The target is a YwqK family antitoxin from a Shewanella toxin-antitoxin system.

Target sequence: MCRTISLLAILMTLVSGCSSTEQTVLFDDLQQRNGAIYYQDALYTGKFIDTDKQQRVRAKGYLKDGLLQGEVVSYDGHGRVTKSEHFKDGKPHGPITKFYADGTIEEQGQFHQGEAVGKWLLYYNNGALARESFHKNDRPDGQWTYFNEDGTIKQIRTYKNGQRI

Starting minibinder: MARLRLVSARLSYIDDDDDVDDYYTDTLGLIQDNILTFNGRRVDLDDADVSEDDDGDLIVEFTKDDGTRVRLTLRDVD

This is the structural model for those sequences.
Amino acid sequence: MCRTISLLAILMTLVSGCSSTEQTVLFDDLQQRNGAIYYQDALYTGKFIDTDKQQRVRAKGYLKDGLLQGEVVSYDGHGRVTKSEHFKDGKPHGPITKFYADGTIEEQGQFHQGEAVGKWLLYYNNGALARESFHKNDRPDGQWTYFNEDGTIKQIRTYKNGQRI
Amino acid sequence: MARLRLVSARLSYIDDDDDVDDYYTDTLGLIQDNILTFNGRRVDLDDADVSEDDDGDLIVEFTKDDGTRVRLTLRDVD
């Protein structure tokens, strides 16, 4: 019912009504159609919360025009953050960080337009580096170094064009 | 119509010797009506190489256009 009756009302409506409404819905109320997410027959823009049967939060995120956008945070059944990941236009884009239950970093890396790129780091629960790995064009690339918990090298694998060499 | 589900899609590579390398990370996927949407892609699970592991997690294996062999392990978020 924001349709305008007069020119002045049109201008006031356009300035005030189109850019400021943020809503939060339960993920269970969303439906996917043709690759986009809808709420009550409209493409959804806004926040969502996904919950388990005990209404504990499993994830929080944002949709823009029915596509994942911005940060999505995932939680365990005790309210602790387990993962932070970023999306642009429905594709992973930007940093991703996974956490152990005690809040220390388990894994971190990044995506560009849906493709894993660059350096990725995996850690043991005691904070020691477990693996350094690389991706190029969403494929394994370069030298992947696996470490023992004491920091000595356990194994090296080398990739070129996604193939182990 | 089946319910839309958020899943965690753990990606692993399968090398030329059929060894499965460690996973890199989980990213979100969406499943409805046997269609997996993840990473901006749609995968029809009726047409994919699909199995279950011993924990009941869905395993989806495919080869990308560049020849990279991929295993996805899908489970509910949490």
């Amino acid at each position: 019912m924001c349709r305008t009756i007069s020119l002045l009302a049109i201008l006031m409506t356009l300035v005030s009504g189109c850019s400021s409404t943020e809503q939060t819905v339960l993920f269970d109320d969303l439906q996917q159609r043709n690759g986009a997410i809808y709420y009550q027959d409209a493409l959804y823009t806004g926040k969502f919360i996904d919950t388990d049967k005990q209404q504990r939060v499993r994830a929080k995120g944002y949709l823009k025009d029915g596509l994942l956008q911005g940060e999505v945070v995932s939680y365990d059944g005790h309210g602790r953050v387990t993962k932070s990941e970023h999306f642009k236009d429905g594709k992973p884009h930007g940093p991703i960080t996974k956490f152990y239950a005690d809040g220390t970093i388990e894994e971190q890396g990044q995506f560009h337009q849906g493709e894993a790129v660059g350096k990725w780091l995996l850690y043991y629960n005691n904070g020691a580096l477990a693996r350094e790995s690389f991706h190029k064009n969403d494929r394994p690339d370069g030298q992947w170094t696996y470490f023992n918990e004491d920091g000595t090298i356990k194994q090296i694998r080398t990739y070129k064009n996604g193939q182990r060499i | 119509m089946a319910r839309l589900r958020l899943v965690s899609a753990r990606l692993s590579y399968i090398d030329d010797d059929d060894d499965v390398d460690d996973y890199y990370t989980d990213t979100l996927g969406l499943i409805q009506d046997n269609i997996l949407t993840f990473n901006g892609r749609r995968v029809d699970l009726d047409d994919a190489d699909v199995s279950e592991d011993d924990d009941g997690d869905l395993i989806v294996e495919f080869t990308k256009d560049d020849g990279t062999r991929v295993r996805l392990t899908l489970r509910d978020v949490d």

All structures and effects on binding described here come from a prediction model, and none from a laboratory experiment.

What does L4→F/D26→G/V77→A do to the starting design, our first reference? Binder L4 lies against target F27, L30, Q31, Q32 and I37, D26 forms a salt bridge with target K98, and V77 rests on target R58. The combination is predicted to weaken binding. Phenylalanine keeps the leucine's partners, but glycine gives up the salt bridge and alanine loses R58. Either loss could contribute, as could glycine's flexibility within a strand.

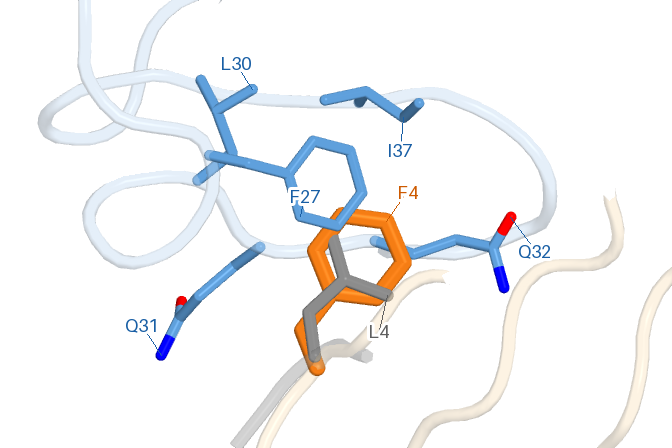
L4→F beside target F27, L30, Q31, Q32 and I37, with the old side chain gray, the new one orange and target residues blue. These views use one predicted model apiece and draw its polar contacts as dashes; a bond that most other predictions lack is treated as absent in the text.

Does D16→T matter, in a binder loop that only grazes target Q163? Predicted binding is essentially unchanged, and the reference stays. Threonine is just as distant, so this negative charge seems dispensable.

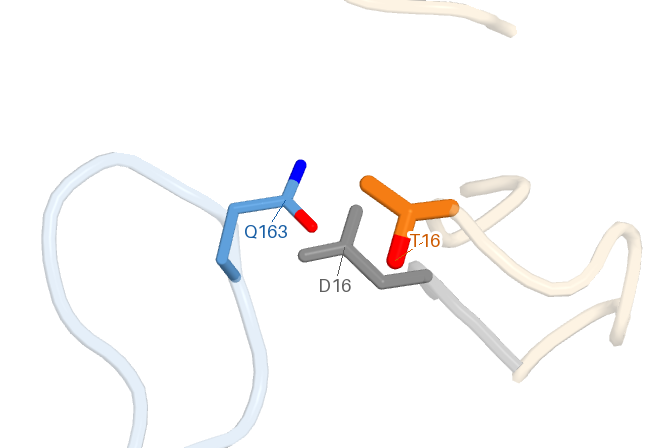
D16→T near target Q163.

How about L4→F/T37→S/R41→K? Binder L4 occupies the patch around target F27, T37 hydrogen-bonds to target Q32, and R41 has no stable partner. The calculation disfavors this set. Phenylalanine and serine preserve the old contacts, and lysine just reaches target D138. Elsewhere the binder loses a hydrogen bond to target Q31 and a contact with G114, but no single cause stands out.

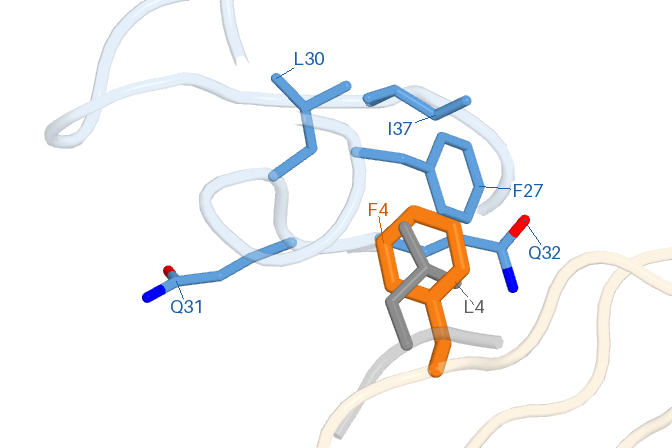
L4→F with target F27, L30, Q31, Q32 and I37.

What follows from L6→T/D21→S/D26→H? Binder L6 leans on target F27 and D50, D21 bonds to target R157 and Y159, and D26 to target K83 and K98. By the model, the design is about as likely to bind as the reference, and it is not kept. The bonds at 21 and 26 disappear, while threonine adds hydrogen bonds to target D50 and R58. Gains may offset losses, or those salt bridges may be worth little.

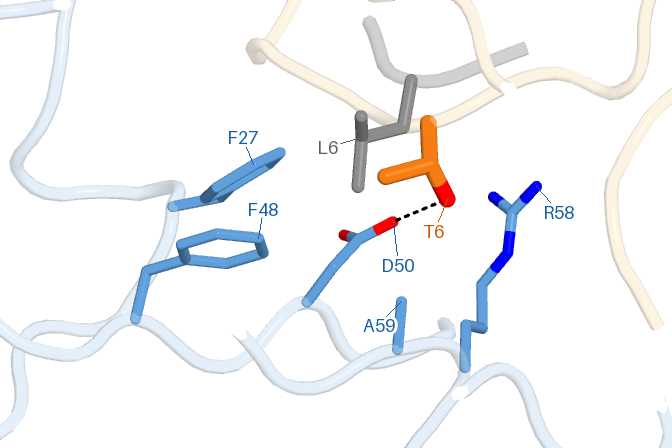
L6→T among target F27, F48, D50, R58 and A59.

Now consider L4→F/D26→E/L28→Q. Besides the L4 patch and the D26 salt bridge, this involves binder L28, which nestles against target V72, E85 and F87 and makes a backbone hydrogen bond to E85. What do you expect? The design is predicted to bind far worse, and the model cannot place it reliably, so there are no new contacts to read. L4→F has appeared in milder setbacks, which casts suspicion on the other mutations, particularly a polar glutamine facing valine and phenylalanine.

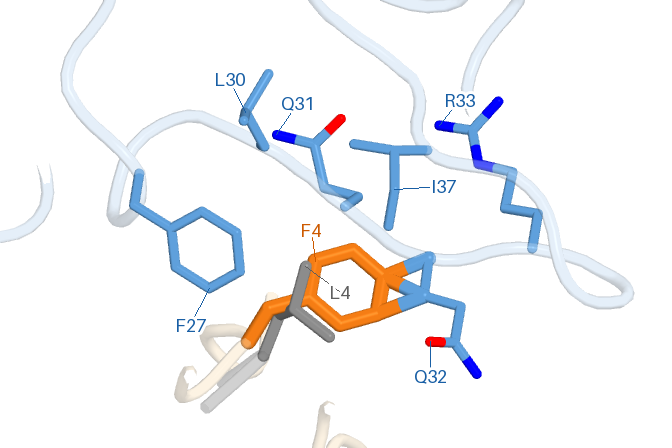
L4→F with target F27, L30, Q31, Q32, R33 and I37.

What if the two leucines are exchanged for other hydrophobic residues, in L4→I/L28→F/R41→E? Binder L4 and L28 sit by target F27 and F87 respectively, while R41 has no lasting contact. The calculation strongly disfavors the result. Isoleucine loses target Q31 and I37, phenylalanine loses the backbone bond to E85, and glutamate finds no partner. Shape probably matters here as well as hydrophobicity.

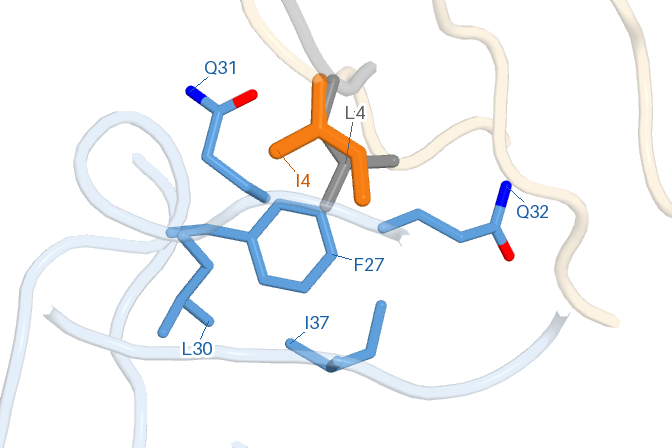
L4→I beside target F27, L30, Q31, Q32 and I37.

How does L4→Y/D16→E/L28→I fare, replacing those same anchored leucines and the aspartate near target Q163? It is predicted to weaken binding greatly. Tyrosine hydrogen-bonds to the target backbone at Q31 and Q32 but leaves I37, and glutamate merely brushes R164. Isoleucine keeps the bond to E85 yet loses V72 and F87. Although it is leucine's isomer, it branches closer to the backbone, which may spoil its reach.

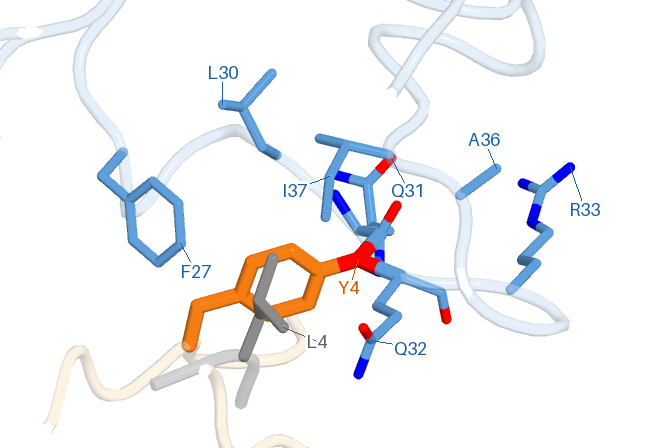
L4→Y with target F27, L30, Q31, Q32 and I37.

And L4→H/Y23→I/L28→F, which changes both leucines along with binder Y23, whose backbone bonds to target R131? By the model, this design is much less likely to bind. Histidine shifts toward target D28 and away from I37, isoleucine at 23 meets H135 and W144, and phenylalanine again lacks the backbone bond to E85. Each large drop so far changes both L4 and L28, so their shares cannot be separated.

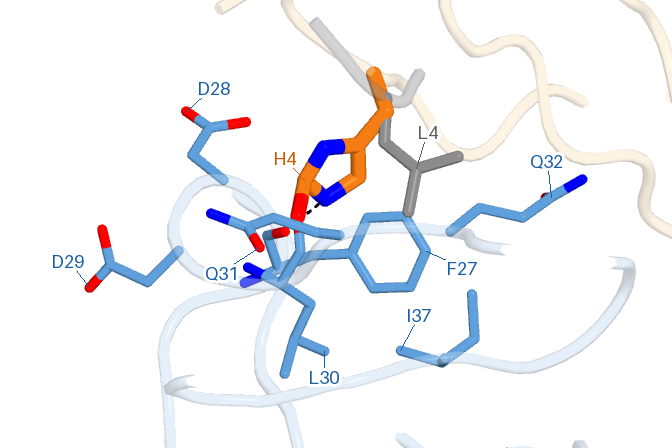
L4→H among target F27, D28, L30, Q31, Q32 and I37.

What comes of D15→N, at a binder loop residue on the fringe of target R164? The mutation is predicted to strengthen binding, and this design becomes the reference. Asparagine settles against R164, and binder D17 and D19 now form salt bridges with that arginine, although a few contacts elsewhere lapse. Removing one charge from a run of aspartates may ease repulsion and let the loop rearrange.

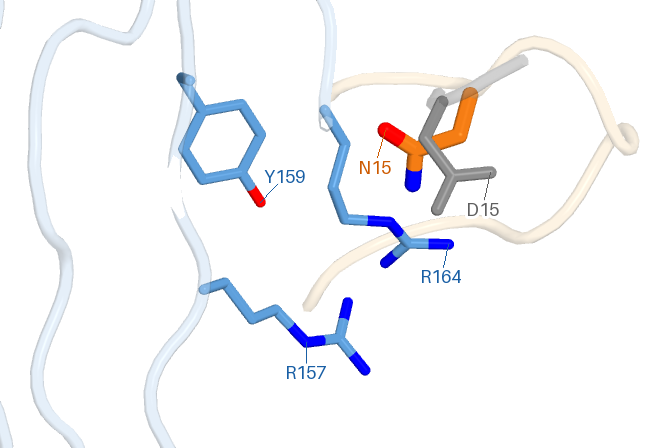
D15→N near target R157, Y159 and R164.

With N15 in place, what does T37→I/T68→R/V77→L bring? Binder T37 now only skims target Q32, T68 skims target R139, and V77 rests on target R58. The calculation favors the trio, making it the new reference. The binder shifts its position, isoleucine fits against target Q32 and G35, and leucine keeps R58. Arginine lies along R139 despite their like charges. Added nonpolar contact is a plausible reason, though no mutation can be credited alone.

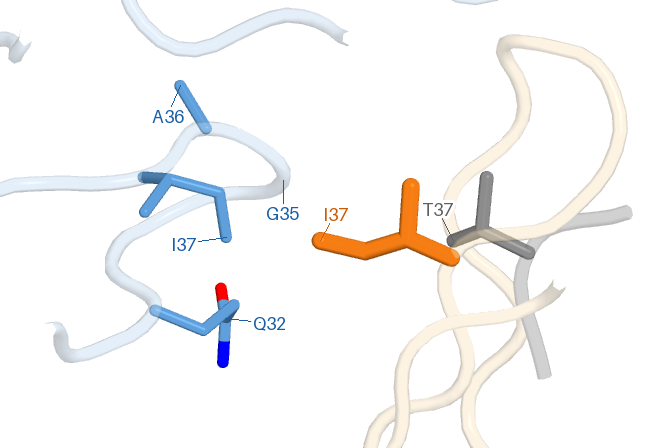
T37→I beside target Q32, G35, A36 and I37.

What happens with I37→A/R42→G/D78→T? Binder I37 covers target Q32 and G35, R42 lies against target N34 and G35, and D78 touches target R58 while sitting near the like-charged D52. This version is predicted to bind worse. Alanine and threonine hardly reach their neighbors, and glycine has no steady contact. The lost packing, especially around G35, probably outweighs any relief from charge repulsion.

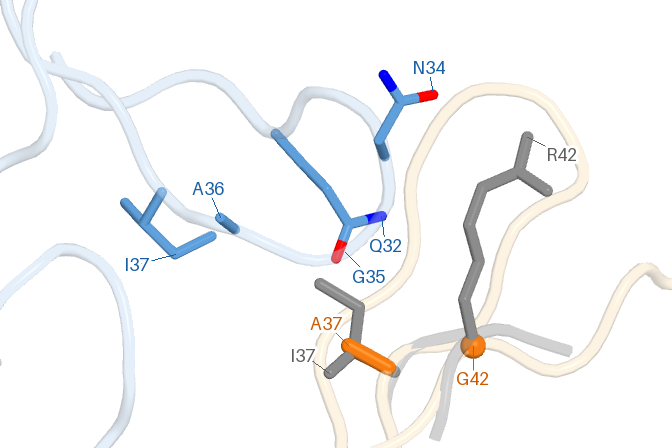
I37→A and R42→G with target Q32, N34, G35, A36 and I37.

What is the effect of Y23→L, now that binder Y23 contacts target R131, H135 and W144 and hydrogen-bonds to H135? The calculation has no clear preference, so the reference stands. Leucine lies against H135 and P140 and bonds to H135 through its backbone. An aromatic ring appears optional here.

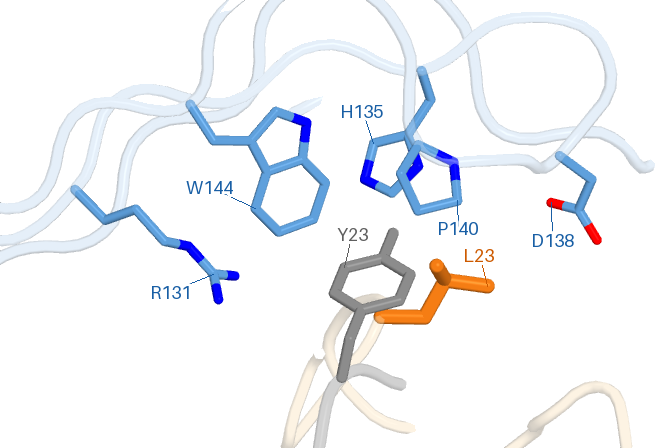
Y23→L among target R131, H135, D138, P140 and W144.

Take T27→A/I37→T/R42→E. Binder T27 sits against target P92 and F111, while I37 and R42 flank target G35. Where does this lead? The mutations are predicted to weaken binding. Alanine loses both of T27's partners. Threonine at 37 and glutamate at 42 hydrogen-bond to target Q32 and G35 respectively, but the earlier packing is gone. As in the round with alanine and glycine, close surface contact seems the likely loss.

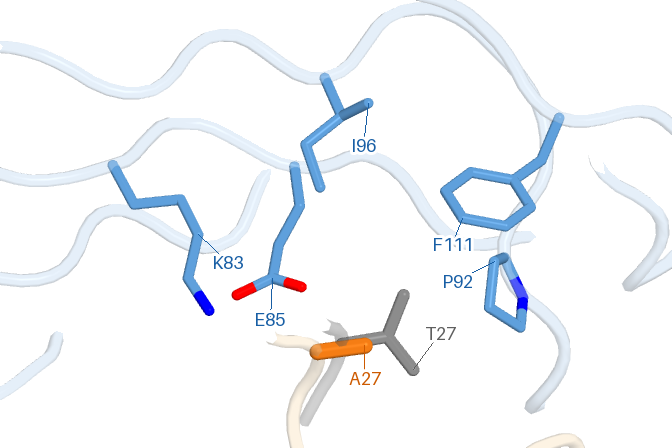
T27→A near target K83, E85, P92, I96 and F111.

What about S8→R, on a binder strand where serine has no regular partner? The design is predicted to bind about as well as the reference, and it is set aside. Arginine makes a salt bridge with target E85 but also approaches the positive K83, so attraction and repulsion may cancel.

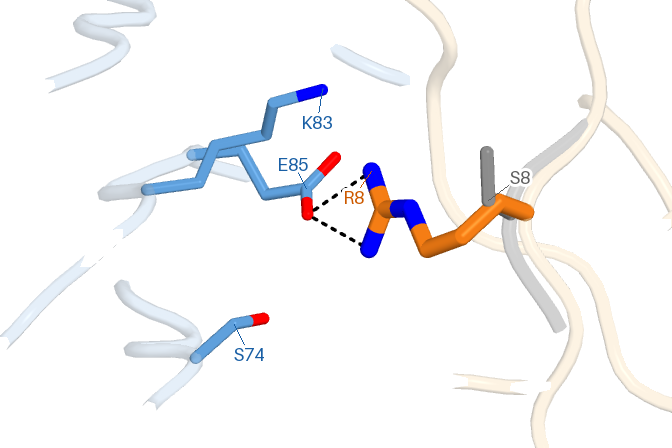
S8→R with target S74, K83 and E85.

How does the model respond to D19→Y, where the binder backbone hydrogen-bonds to target Y159? Predicted binding stays level, and the reference is retained. Tyrosine loses that bond and finds no steady replacement, suggesting that this loop position contributes little.

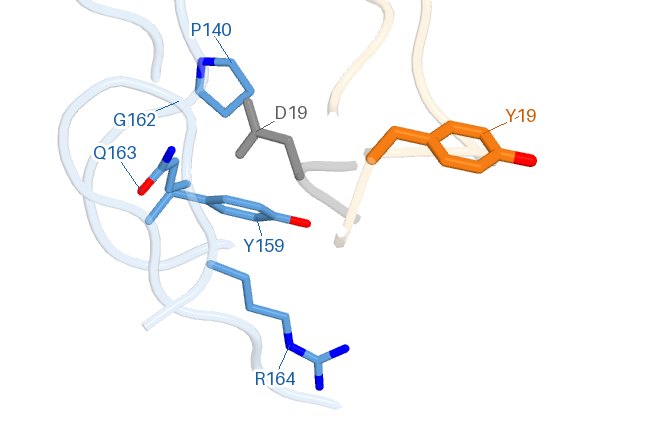
D19→Y near target P140, Y159, Q163 and R164.

Where does L6→R/D21→N/I35→E leave us? Binder L6 contacts target F27, F48 and D50, D21 pairs with target R157, and I35 leans on target Q32. The calculation neither favors nor disfavors the set, and it is not carried forward. Arginine keeps F27 and forms a salt bridge with D50, though close to the positive R58. Asparagine loses R157, while glutamate hydrogen-bonds to Q32 and the backbone of N34 and G35. Once again, polar gains may balance the losses.

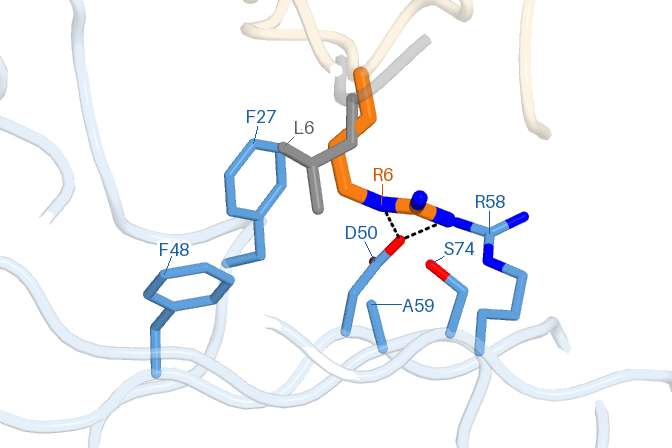
L6→R among target F27, F48, D50, R58 and A59.

What does R68→N change, given that binder R68 lies alongside another arginine, target R139? The design is about equally likely to bind, by the model, so R68 stays. Asparagine keeps the contact and replaces the like-charge pairing with a hydrogen bond. Arginine itself therefore seems unnecessary for the gain seen when it arrived.

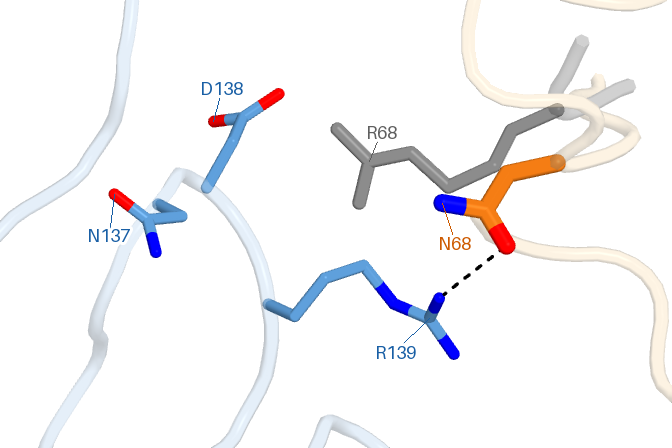
R68→N beside target N137, D138 and R139.

Does I31→V register, at a binder strand position with no sustained target contact? Predicted binding hardly moves, and the reference holds. Valine also stays clear of the target, and both residues suit a strand, which probably explains the indifference.

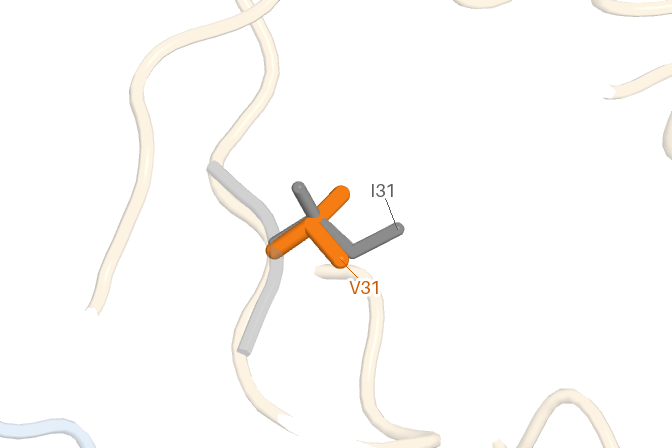
I31→V, with no target residue close enough to be drawn.

The best design overall carries D15→N/T37→I/T68→R/V77→L. It is predicted to bind better than the start, and the model is confident of its interface.

Final minibinder: MARLRLVSARLSYINDDDDVDDYYTDTLGLIQDNILIFNGRRVDLDDADVSEDDDGDLIVEFTKDDGRRVRLTLRDLD

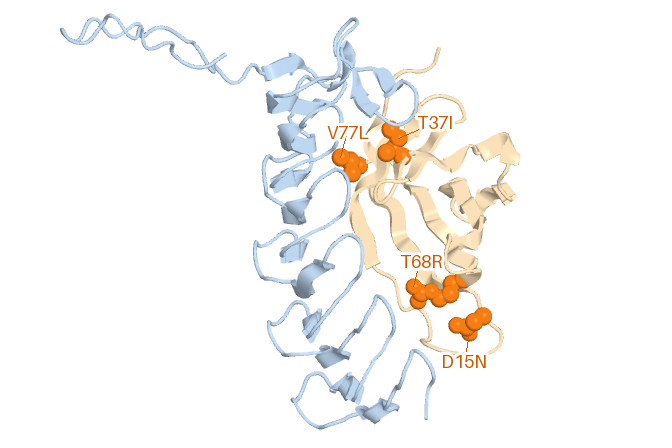
The final complex, with the target pale blue, the binder pale orange and side chains that differ from the start as orange spheres.

So what does this target want? The predictions favor leucine at binder position 4, against target F27, L30 and I37, and at 28, against target V72 and F87 with a backbone bond to E85. Every design replacing L4 is disfavored, and strongly so when L28 changes too, although neither is tested alone. The calculations also favor side chains large enough to cover the surface: isoleucine at 37 and arginine at 42 around target G35, threonine at 27 against P92 and F111, and leucine at 77 against R58. That evidence likewise comes from grouped mutations. The one gain traced to a single mutation is neutral asparagine at 15 in the acidic loop, though its contact with target R164 does not persist in the final model.

Binder positions 6, 8, 16, 19, 21, 23, 31, 35 and 68 accept at least one alternative with little predicted change. What the predictions advise against is reshaping the two leucines, trimming side chains that rest on the target, and counting on an extra salt bridge or hydrogen bond to make up for lost packing.